# A nanobody against a RelE/StbE family toxin

The starting design was a 117-residue nanobody, modelled against a largely helical surface of a RelE/StbE family addiction module toxin from an unclassified Neochlamydia. All structures here were computed, so every effect on binding is a prediction rather than a measurement.

Target: MLEIEFTKAIKKDLKKYQYQKDILLALHEVIGILENQHPLPSKNRNYHLTGNGVNHREYHVKNDVLLIYQIDGNILFLTRFGSHSELF

Starting design: QVQLVESGGGLVQSGDSLRLSCTASGRTSDILIMGWYRQAPGKRRELVADIIFYRIAIYADSVKGRFTISRDNTKDTVYLQMNSLKPEDTAVYYCNAVSSRDGREYWGKGTQVTVSS

A model of the two together, with the target as the first chain:
């Protein structure tokens, strides 16, 4: 089971969703799947966004809301959370 | 089912402190979010502070630096330390919880906080 780290950036992103409990619950489910290194359901399809030396992925959590994360060693880094337009 | 019971409200003067507590009982495993909302007369209920994912504290801008939320997961209890209280903080404060087990949102009955000038 991976150790989970929330970056400073994702903590800031999460404040925007503080009233949207359904989205926070959906994120919790995705984090649990990633923590146990299980494949995400097809509705959460993983898109690989890595560039030179960077191994980040995005997952559709609910509707247009995405989780950006990286696995490095035994640590799951949760780096950003938001809509596609907010993150790119 | 989850039941939330708040305590610690009261009448205080501007500049005083109060500490609210909220204890969950019933089927309390996997309470993902616990926190506090408030509602002043004629206003919408607004988030004051919560702890999400068991450990991440989030504050409304109006209380940041003055209020501190903490959670004792072994007692299913959340606390709100309210320092430097202002008349604008006068409201009914409601405990809120969200369970990841059943996906339901739970509310306490509220506790009145009144801050006189």
């Amino acid at each position: 089971m991976l150790e989970i780290e929330f970056t400073k950036a994702i903590k800031k992103d999460l404040k925007k969703y503080q009233y949207q409990k359904d989205i926070l619950l959906a994120l919790h489910e995705v984090i649990g799947i990633l923590e146990n290194q299980h494949p995400l359901p097809s509705k959460n399809r993983n898109y690989h966004l890595t560039g030179n030396g960077v191994n980040h992925r995005e997952y559709h959590v609910k509707n247009d809301v995405l989780l950006i994360y990286q696995i490095d060693g035994n640590i799951l880094f949760l780096t950003r959370f938001g809509s596609h337009s907010e993150l790119f | 089912q989850v039941q939330l019971v708040e305590s610690g409200g009261g009448l205080v003067q501007s500049g005083d402190s109060l500490r609210l507590s909220c204890t969950a009982s019933g089927r309390t495993s996997d309470i993902l979010i616990m926190g506090w909302y408030r509602q002043a007369p004629g206003k919408r209920r607004e988030l004051v502070a919560d702890i999400i994912f068991y450990r991440i504290a989030i504050y409304a801008d109006s209380v940041k630096g003055r209020f501190t939320i903490s959670r004792d997961n072994t007692k299913d209890t959340v606390y709100l330390q309210m320092n430097s209280l202002k008349p604008e903080d006068t409201a009914v404060y409601y405990c809120n919880a969200v369970s990841s087990r059943d996906g339901r949102e739970y509310w306490g009955k509220g506790t009145q906080v009144t801050v006189s000038s």

Numbering runs sequentially along each chain, with no antibody scheme.

The binder's CDR2 laid Phe53 against target Phe6, Leu14, Leu24, Leu27 and His28. Binder Asp50 and Asp61 formed salt bridges with target Lys21 and Lys15, respectively. CDR1 and CDR3 leaned on the helix carrying target Leu25, while the nanobody's framework met target Gln18 and Tyr19. This design was the first running best.

## Y54F/S100D

With Y54F/S100D, the design ranked lower than the start. In CDR2, Tyr54 had grazed target His28, whereas Phe54 made no lasting contact. In CDR3, Asp100 only brushed target Leu25 and His28, as serine had. Binder Phe53 also lost its packing on target Leu14, so the cost may have been indirect.

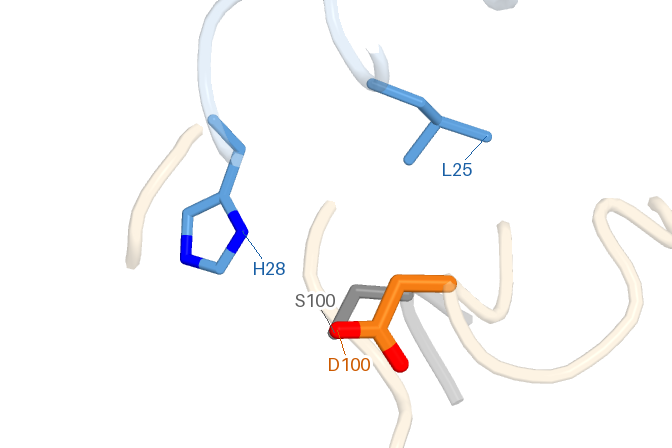
S100D beside target Leu25 and His28, with the old side chain gray, the new one orange and target residues blue. Here and below, any dashes link polar atoms that lie close in one sampled model; a bond that most other predictions lack is treated as absent in the text.

## F53I/S99L

F53I/S99L gave a far poorer predicted binder than the running best, and it could not be placed reliably on the target. Ser99 in CDR3 had merely skimmed target Leu25, while Phe53 had covered a broad, mostly hydrophobic patch. Losing that ring seemed the likelier cause, though the edits were not separated.

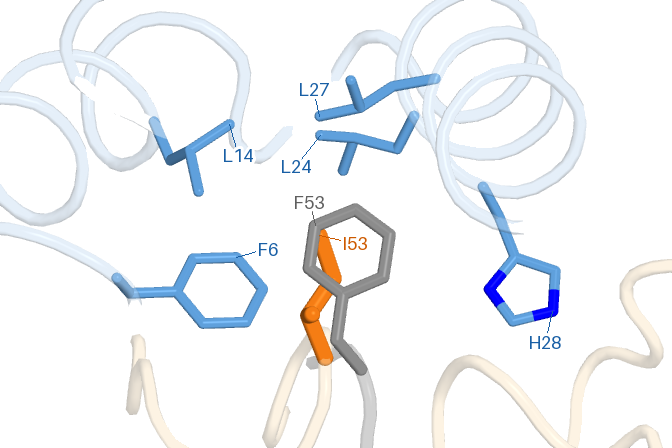
F53I with target Phe6, Leu14, Leu24, Leu27 and His28.

## L32H/I33Y

The CDR1 pair L32H/I33Y was computed to be strongly unfavorable. Binder Leu32 had rested against target Leu25 and His28, and binder Ile33 against target Leu24. More polar rings may have fitted poorly against those leucines, but no dependable model of the complex emerged to show it.

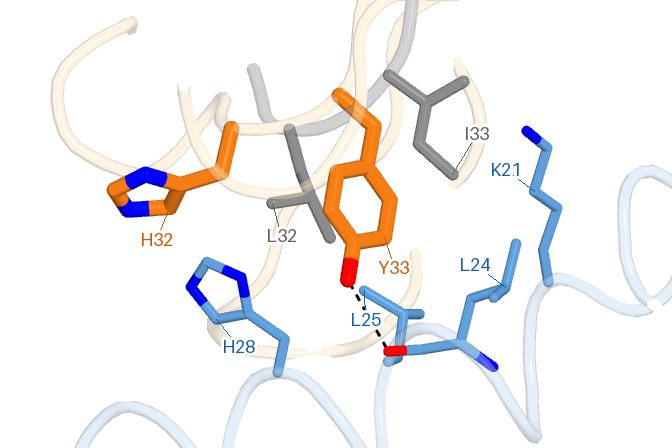
L32H/I33Y near target Lys21, Leu24, Leu25 and His28.

## L32I/D50G

For L32I/D50G, the predicted effect was negative. Ile32 kept leucine's contacts, but Gly50 in CDR2 gave up the salt bridge to target Lys21. Although binder Glu105 moved against that lysine, the binder lost contacts with target Tyr19 and Leu14. The missing carboxylate was a plausible cause.

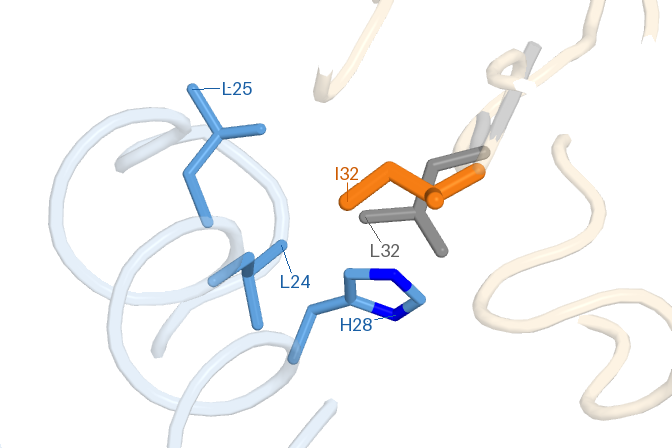
L32I beside target Leu24, Leu25 and His28.

## I56V/A57L

With I56V/A57L, the design ranked higher and became the running best, so both CDR2 edits were carried forward. Val56 sat against target Phe6 and Lys11, as isoleucine had, and neither alanine nor leucine at binder position 57 held a steady contact. The contacts did not explain the gain.

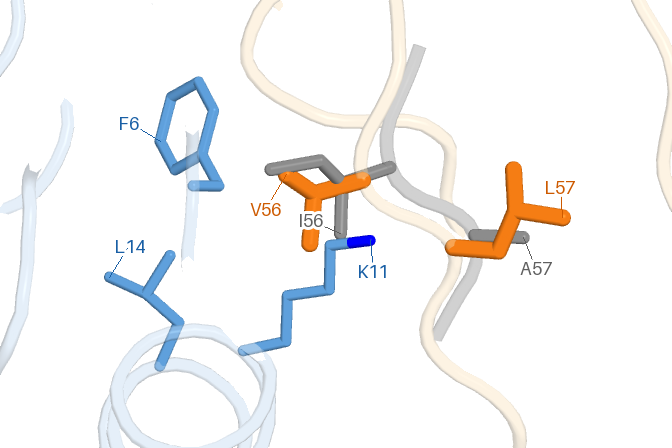
I56V/A57L with target Phe6, Lys11 and Leu14.

## R101E/G103F

R101E/G103F, both in CDR3, made a poorer predicted binder than the running best. Phe103 settled onto target Leu25, which glycine had hardly reached, while binder position 101 had no stable contact before or after. The charge reversal or the loss of glycine's flexibility may have outweighed the added packing.

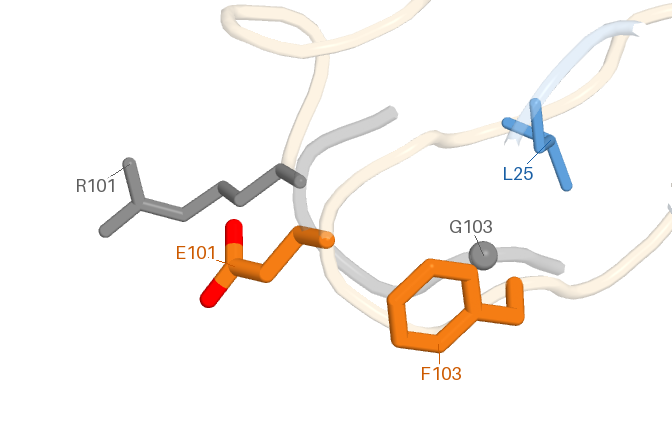
R101E/G103F shown with target Leu25.

## D50N/E105R

The predicted effect of D50N/E105R was strongly negative, and the binder's placement became uncertain. Asp50 had paired with target Lys21, and Glu105 in CDR3 had lightly touched the same lysine. Neutralizing one acid and making the other positive probably left this region less welcoming to the lysine's charge.

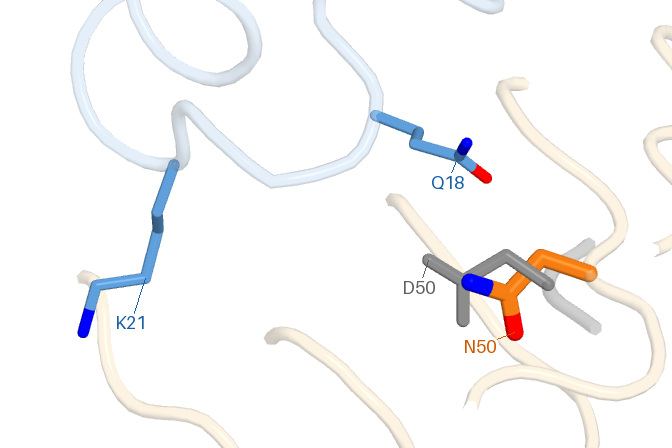
D50N near target Gln18 and Lys21.

## L32T/S100W

L32T/S100W ranked about level with the running best and was not kept. Thr32 lost leucine's packing on target Leu25 but stayed against target His28 and hydrogen-bonded to it. Trp100 also leaned on that histidine, which serine had only brushed, and binder Ile58 gained target Leu14. Gains and losses may have cancelled.

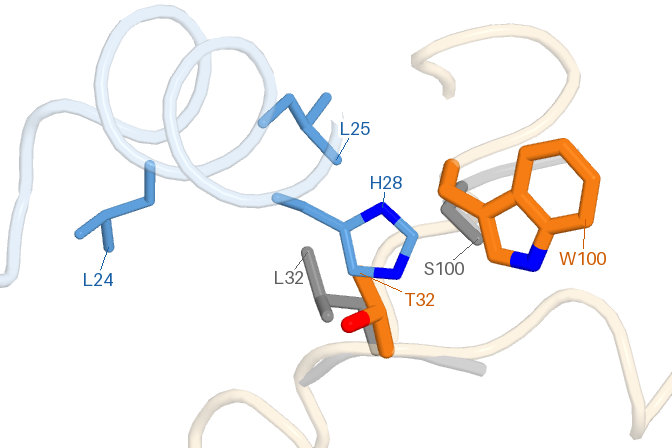
L32T/S100W with target Leu24, Leu25 and His28.

## I58Y/V98D

The I58Y/V98D design ranked far lower, with no trustworthy bound arrangement. Ile58 in CDR2 had lain against target Lys15 and Gln18, and Val98 in CDR3 against target Lys21 and Leu25. Tyrosine may have been too bulky, or burying aspartate beside a leucine too costly despite the nearby lysine.

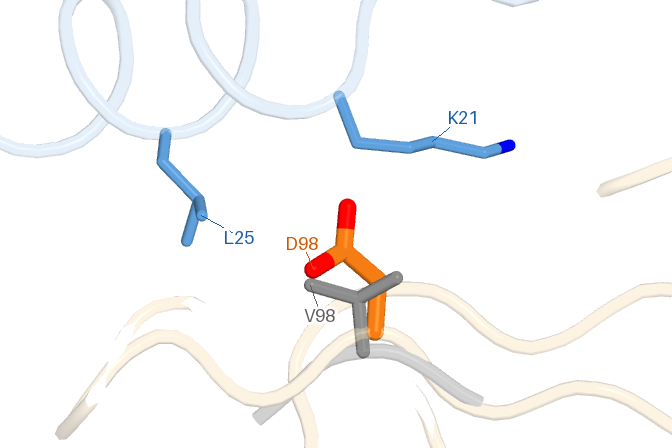
V98D, laid onto the earlier design's pose, with target Lys21 and Leu25.

## F53L/S100K

F53L/S100K was computed to be unfavorable. Leu53 retained target Phe6, Leu27 and His28 but no longer reached target Leu14 or Leu24. Lys100, like serine, stayed at the fringe of the interface. Leucine preserved the hydrophobic character at binder position 53 but apparently covered too little of the patch.

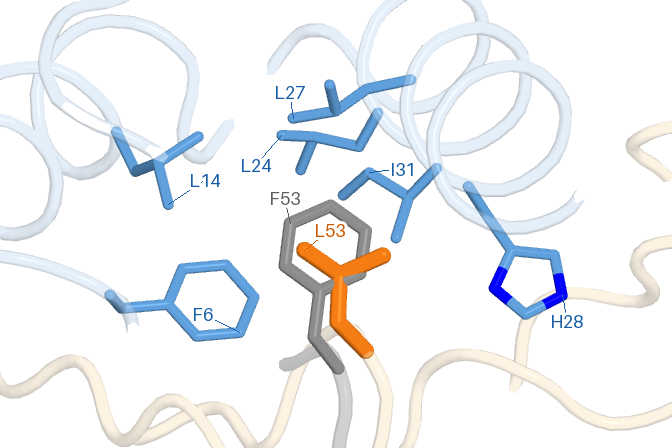
F53L among target Phe6, Leu14, Leu24, Leu27, His28 and Ile31.

## F53N/E105Q

F53N/E105Q produced a much poorer predicted binder. Asn53 kept only target His28, while Gln105 grazed target Lys21 as glutamate had. Neighboring contacts rearranged, and binder Arg55 lost its hydrogen bond to the backbone of target Ile4. A small polar amide was probably a poor match for the hydrophobic patch.

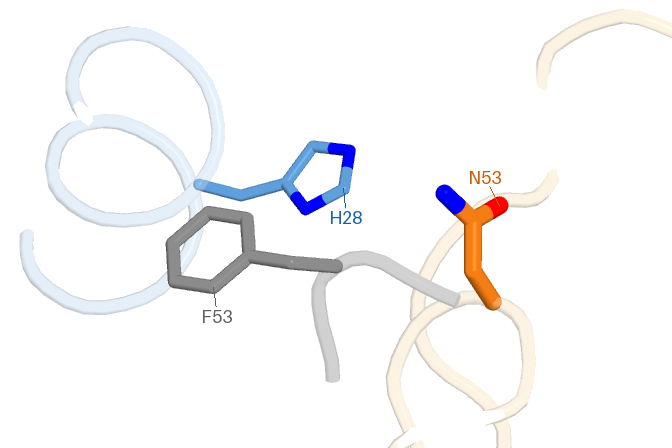
F53N beside target His28, with the old binder laid onto the new pose.

## I58T/Y59H

For I58T/Y59H in CDR2, the predicted effect was large and negative, and no convincing complex was found. Ile58 had packed against target Lys15 and Gln18, and Tyr59 had made a backbone hydrogen bond to that lysine. Such a bond needs no particular side chain, so reduced packing or a shifted backbone may have been responsible.

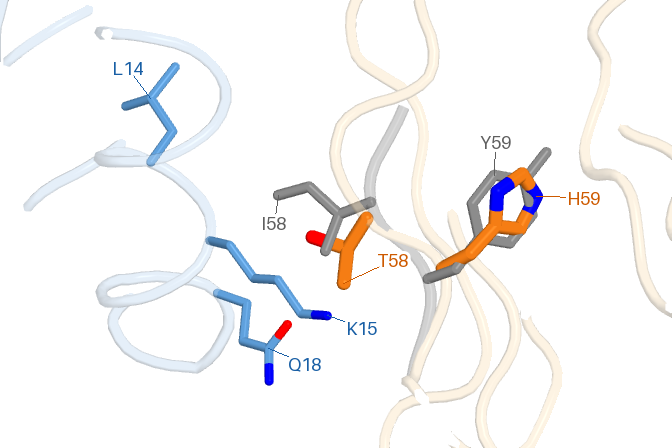
I58T/Y59H, laid onto the earlier design's pose, with target Leu14, Lys15 and Gln18.

## L32S/F53W

L32S/F53W ranked much lower than the running best. Ser32 scarcely reached target Leu25 and His28, where leucine had packed. Trp53 hydrogen-bonded to target His28 and reached Ile31, but left target Phe6 and Leu14. Binder Arg55 and Val56 also lost packing. The larger ring may have displaced CDR2, though serine could have shared the blame.

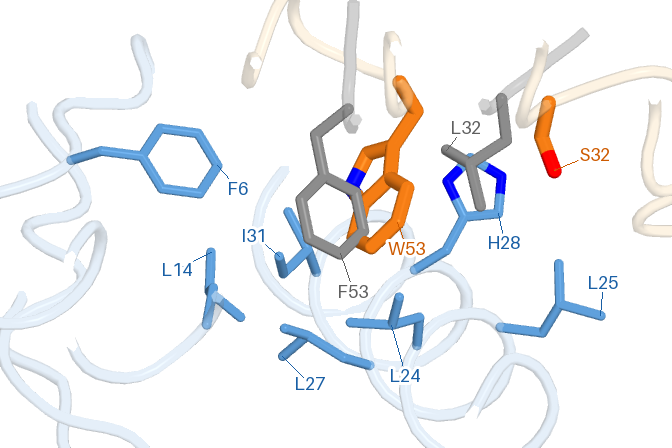
L32S/F53W with target Phe6, Leu14, Leu24, Leu25, Leu27, His28 and Ile31.

## L32V/G103Y

L32V/G103Y gave a better predicted binder, and both edits joined the running best. Val32 kept target His28 but released target Leu25, which Tyr103 now covered as glycine had not. Binder Ile52 eased away from target Leu24. CDR3 may have usefully taken over a contact from CDR1. Yet Phe103 had made the same contact in a lower-ranking design, so the ring alone could not be credited.

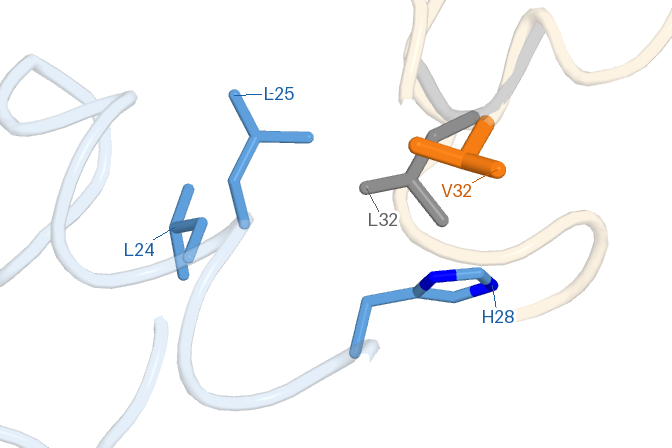
L32V beside target Leu24, Leu25 and His28.

## I52F/S100R

I52F/S100R was computed to be highly unfavorable against the running best. In CDR2, Ile52 had only skimmed target Leu24, whereas Phe52 spread across the hydrophobic patch, and binder Phe53 lost target Leu24 and Leu27. Arg100 remained peripheral, and binder Lys64 came close to target Lys15. Competition between adjacent rings and repulsion between the lysines may both have contributed.

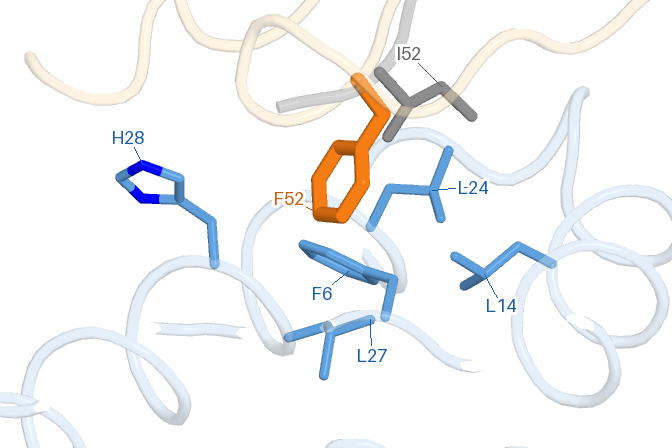
I52F among target Phe6, Leu14, Leu24, Leu27 and His28.

## I58V/N96W

With I58V/N96W, the design ranked far lower. The shorter Val58 kept target Lys15 and Gln18 but lost target Leu14. In CDR3, Trp96 pressed on target Lys21, which asparagine had barely met. In the framework, Tyr37 lost its hydrogen bond to that lysine and its packing on target Tyr19, and Leu47 lost target Gln18. Tryptophan may have crowded the framework away, at a cost that new CDR2 contacts did not repay.

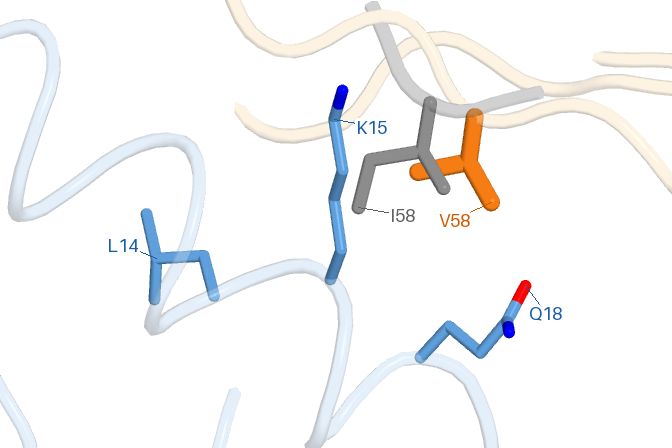
I58V with target Leu14, Lys15 and Gln18.

## The final design and what this target wants

The best design overall carried L32V/I56V/A57L/G103Y. It ranked far higher than the start, and its interface was predicted with moderate confidence.

Final design: QVQLVESGGGLVQSGDSLRLSCTASGRTSDIVIMGWYRQAPGKRRELVADIIFYRVLIYADSVKGRFTISRDNTKDTVYLQMNSLKPEDTAVYYCNAVSSRDYREYWGKGTQVTVSS

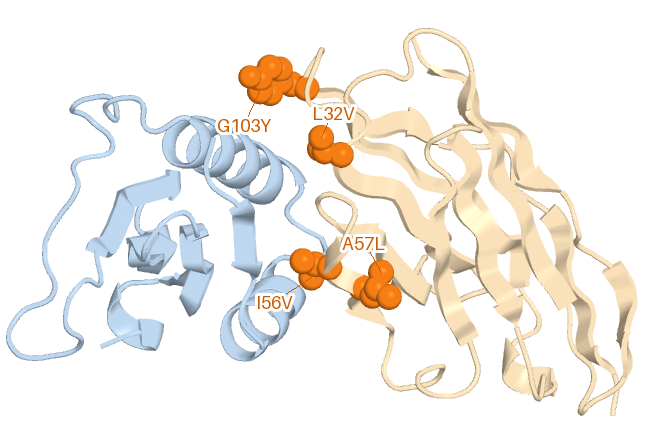
The final complex, with the target pale blue, the binder pale orange and the side chains changed by L32V/I56V/A57L/G103Y as orange spheres.

Because edits always came in pairs, preferences at single positions remained inferences. The predictions most consistently favored phenylalanine at binder position 53, facing target Phe6, Leu24, Leu27, His28 and Ile31. Around it they favored aliphatic side chains: binder Ile33 on target Leu24, binder Val56 and Ile58 around target Leu14, and binder Val98 on target Lys21 and Leu25.

They also favored keeping partners for the target's lysines, with binder Asp50 and Tyr37 at Lys21 and binder Asp61 and the Tyr59 backbone at Lys15. Binder Leu47 and Arg55 supplied further hydrogen bonds, though they, like Tyr37 and Asp61, were never edited. The computed gains came from Val56 with Leu57 and from Val32 with Tyr103, each pairing a small trim with a larger side chain elsewhere.

The predictions argued against replacing binder Phe53, adding a competing ring at position 52, removing the acid at 50, or exchanging Ile58. They also disfavored designs whose bulky new side chains gained contacts by displacing the established packing and hydrogen bonds.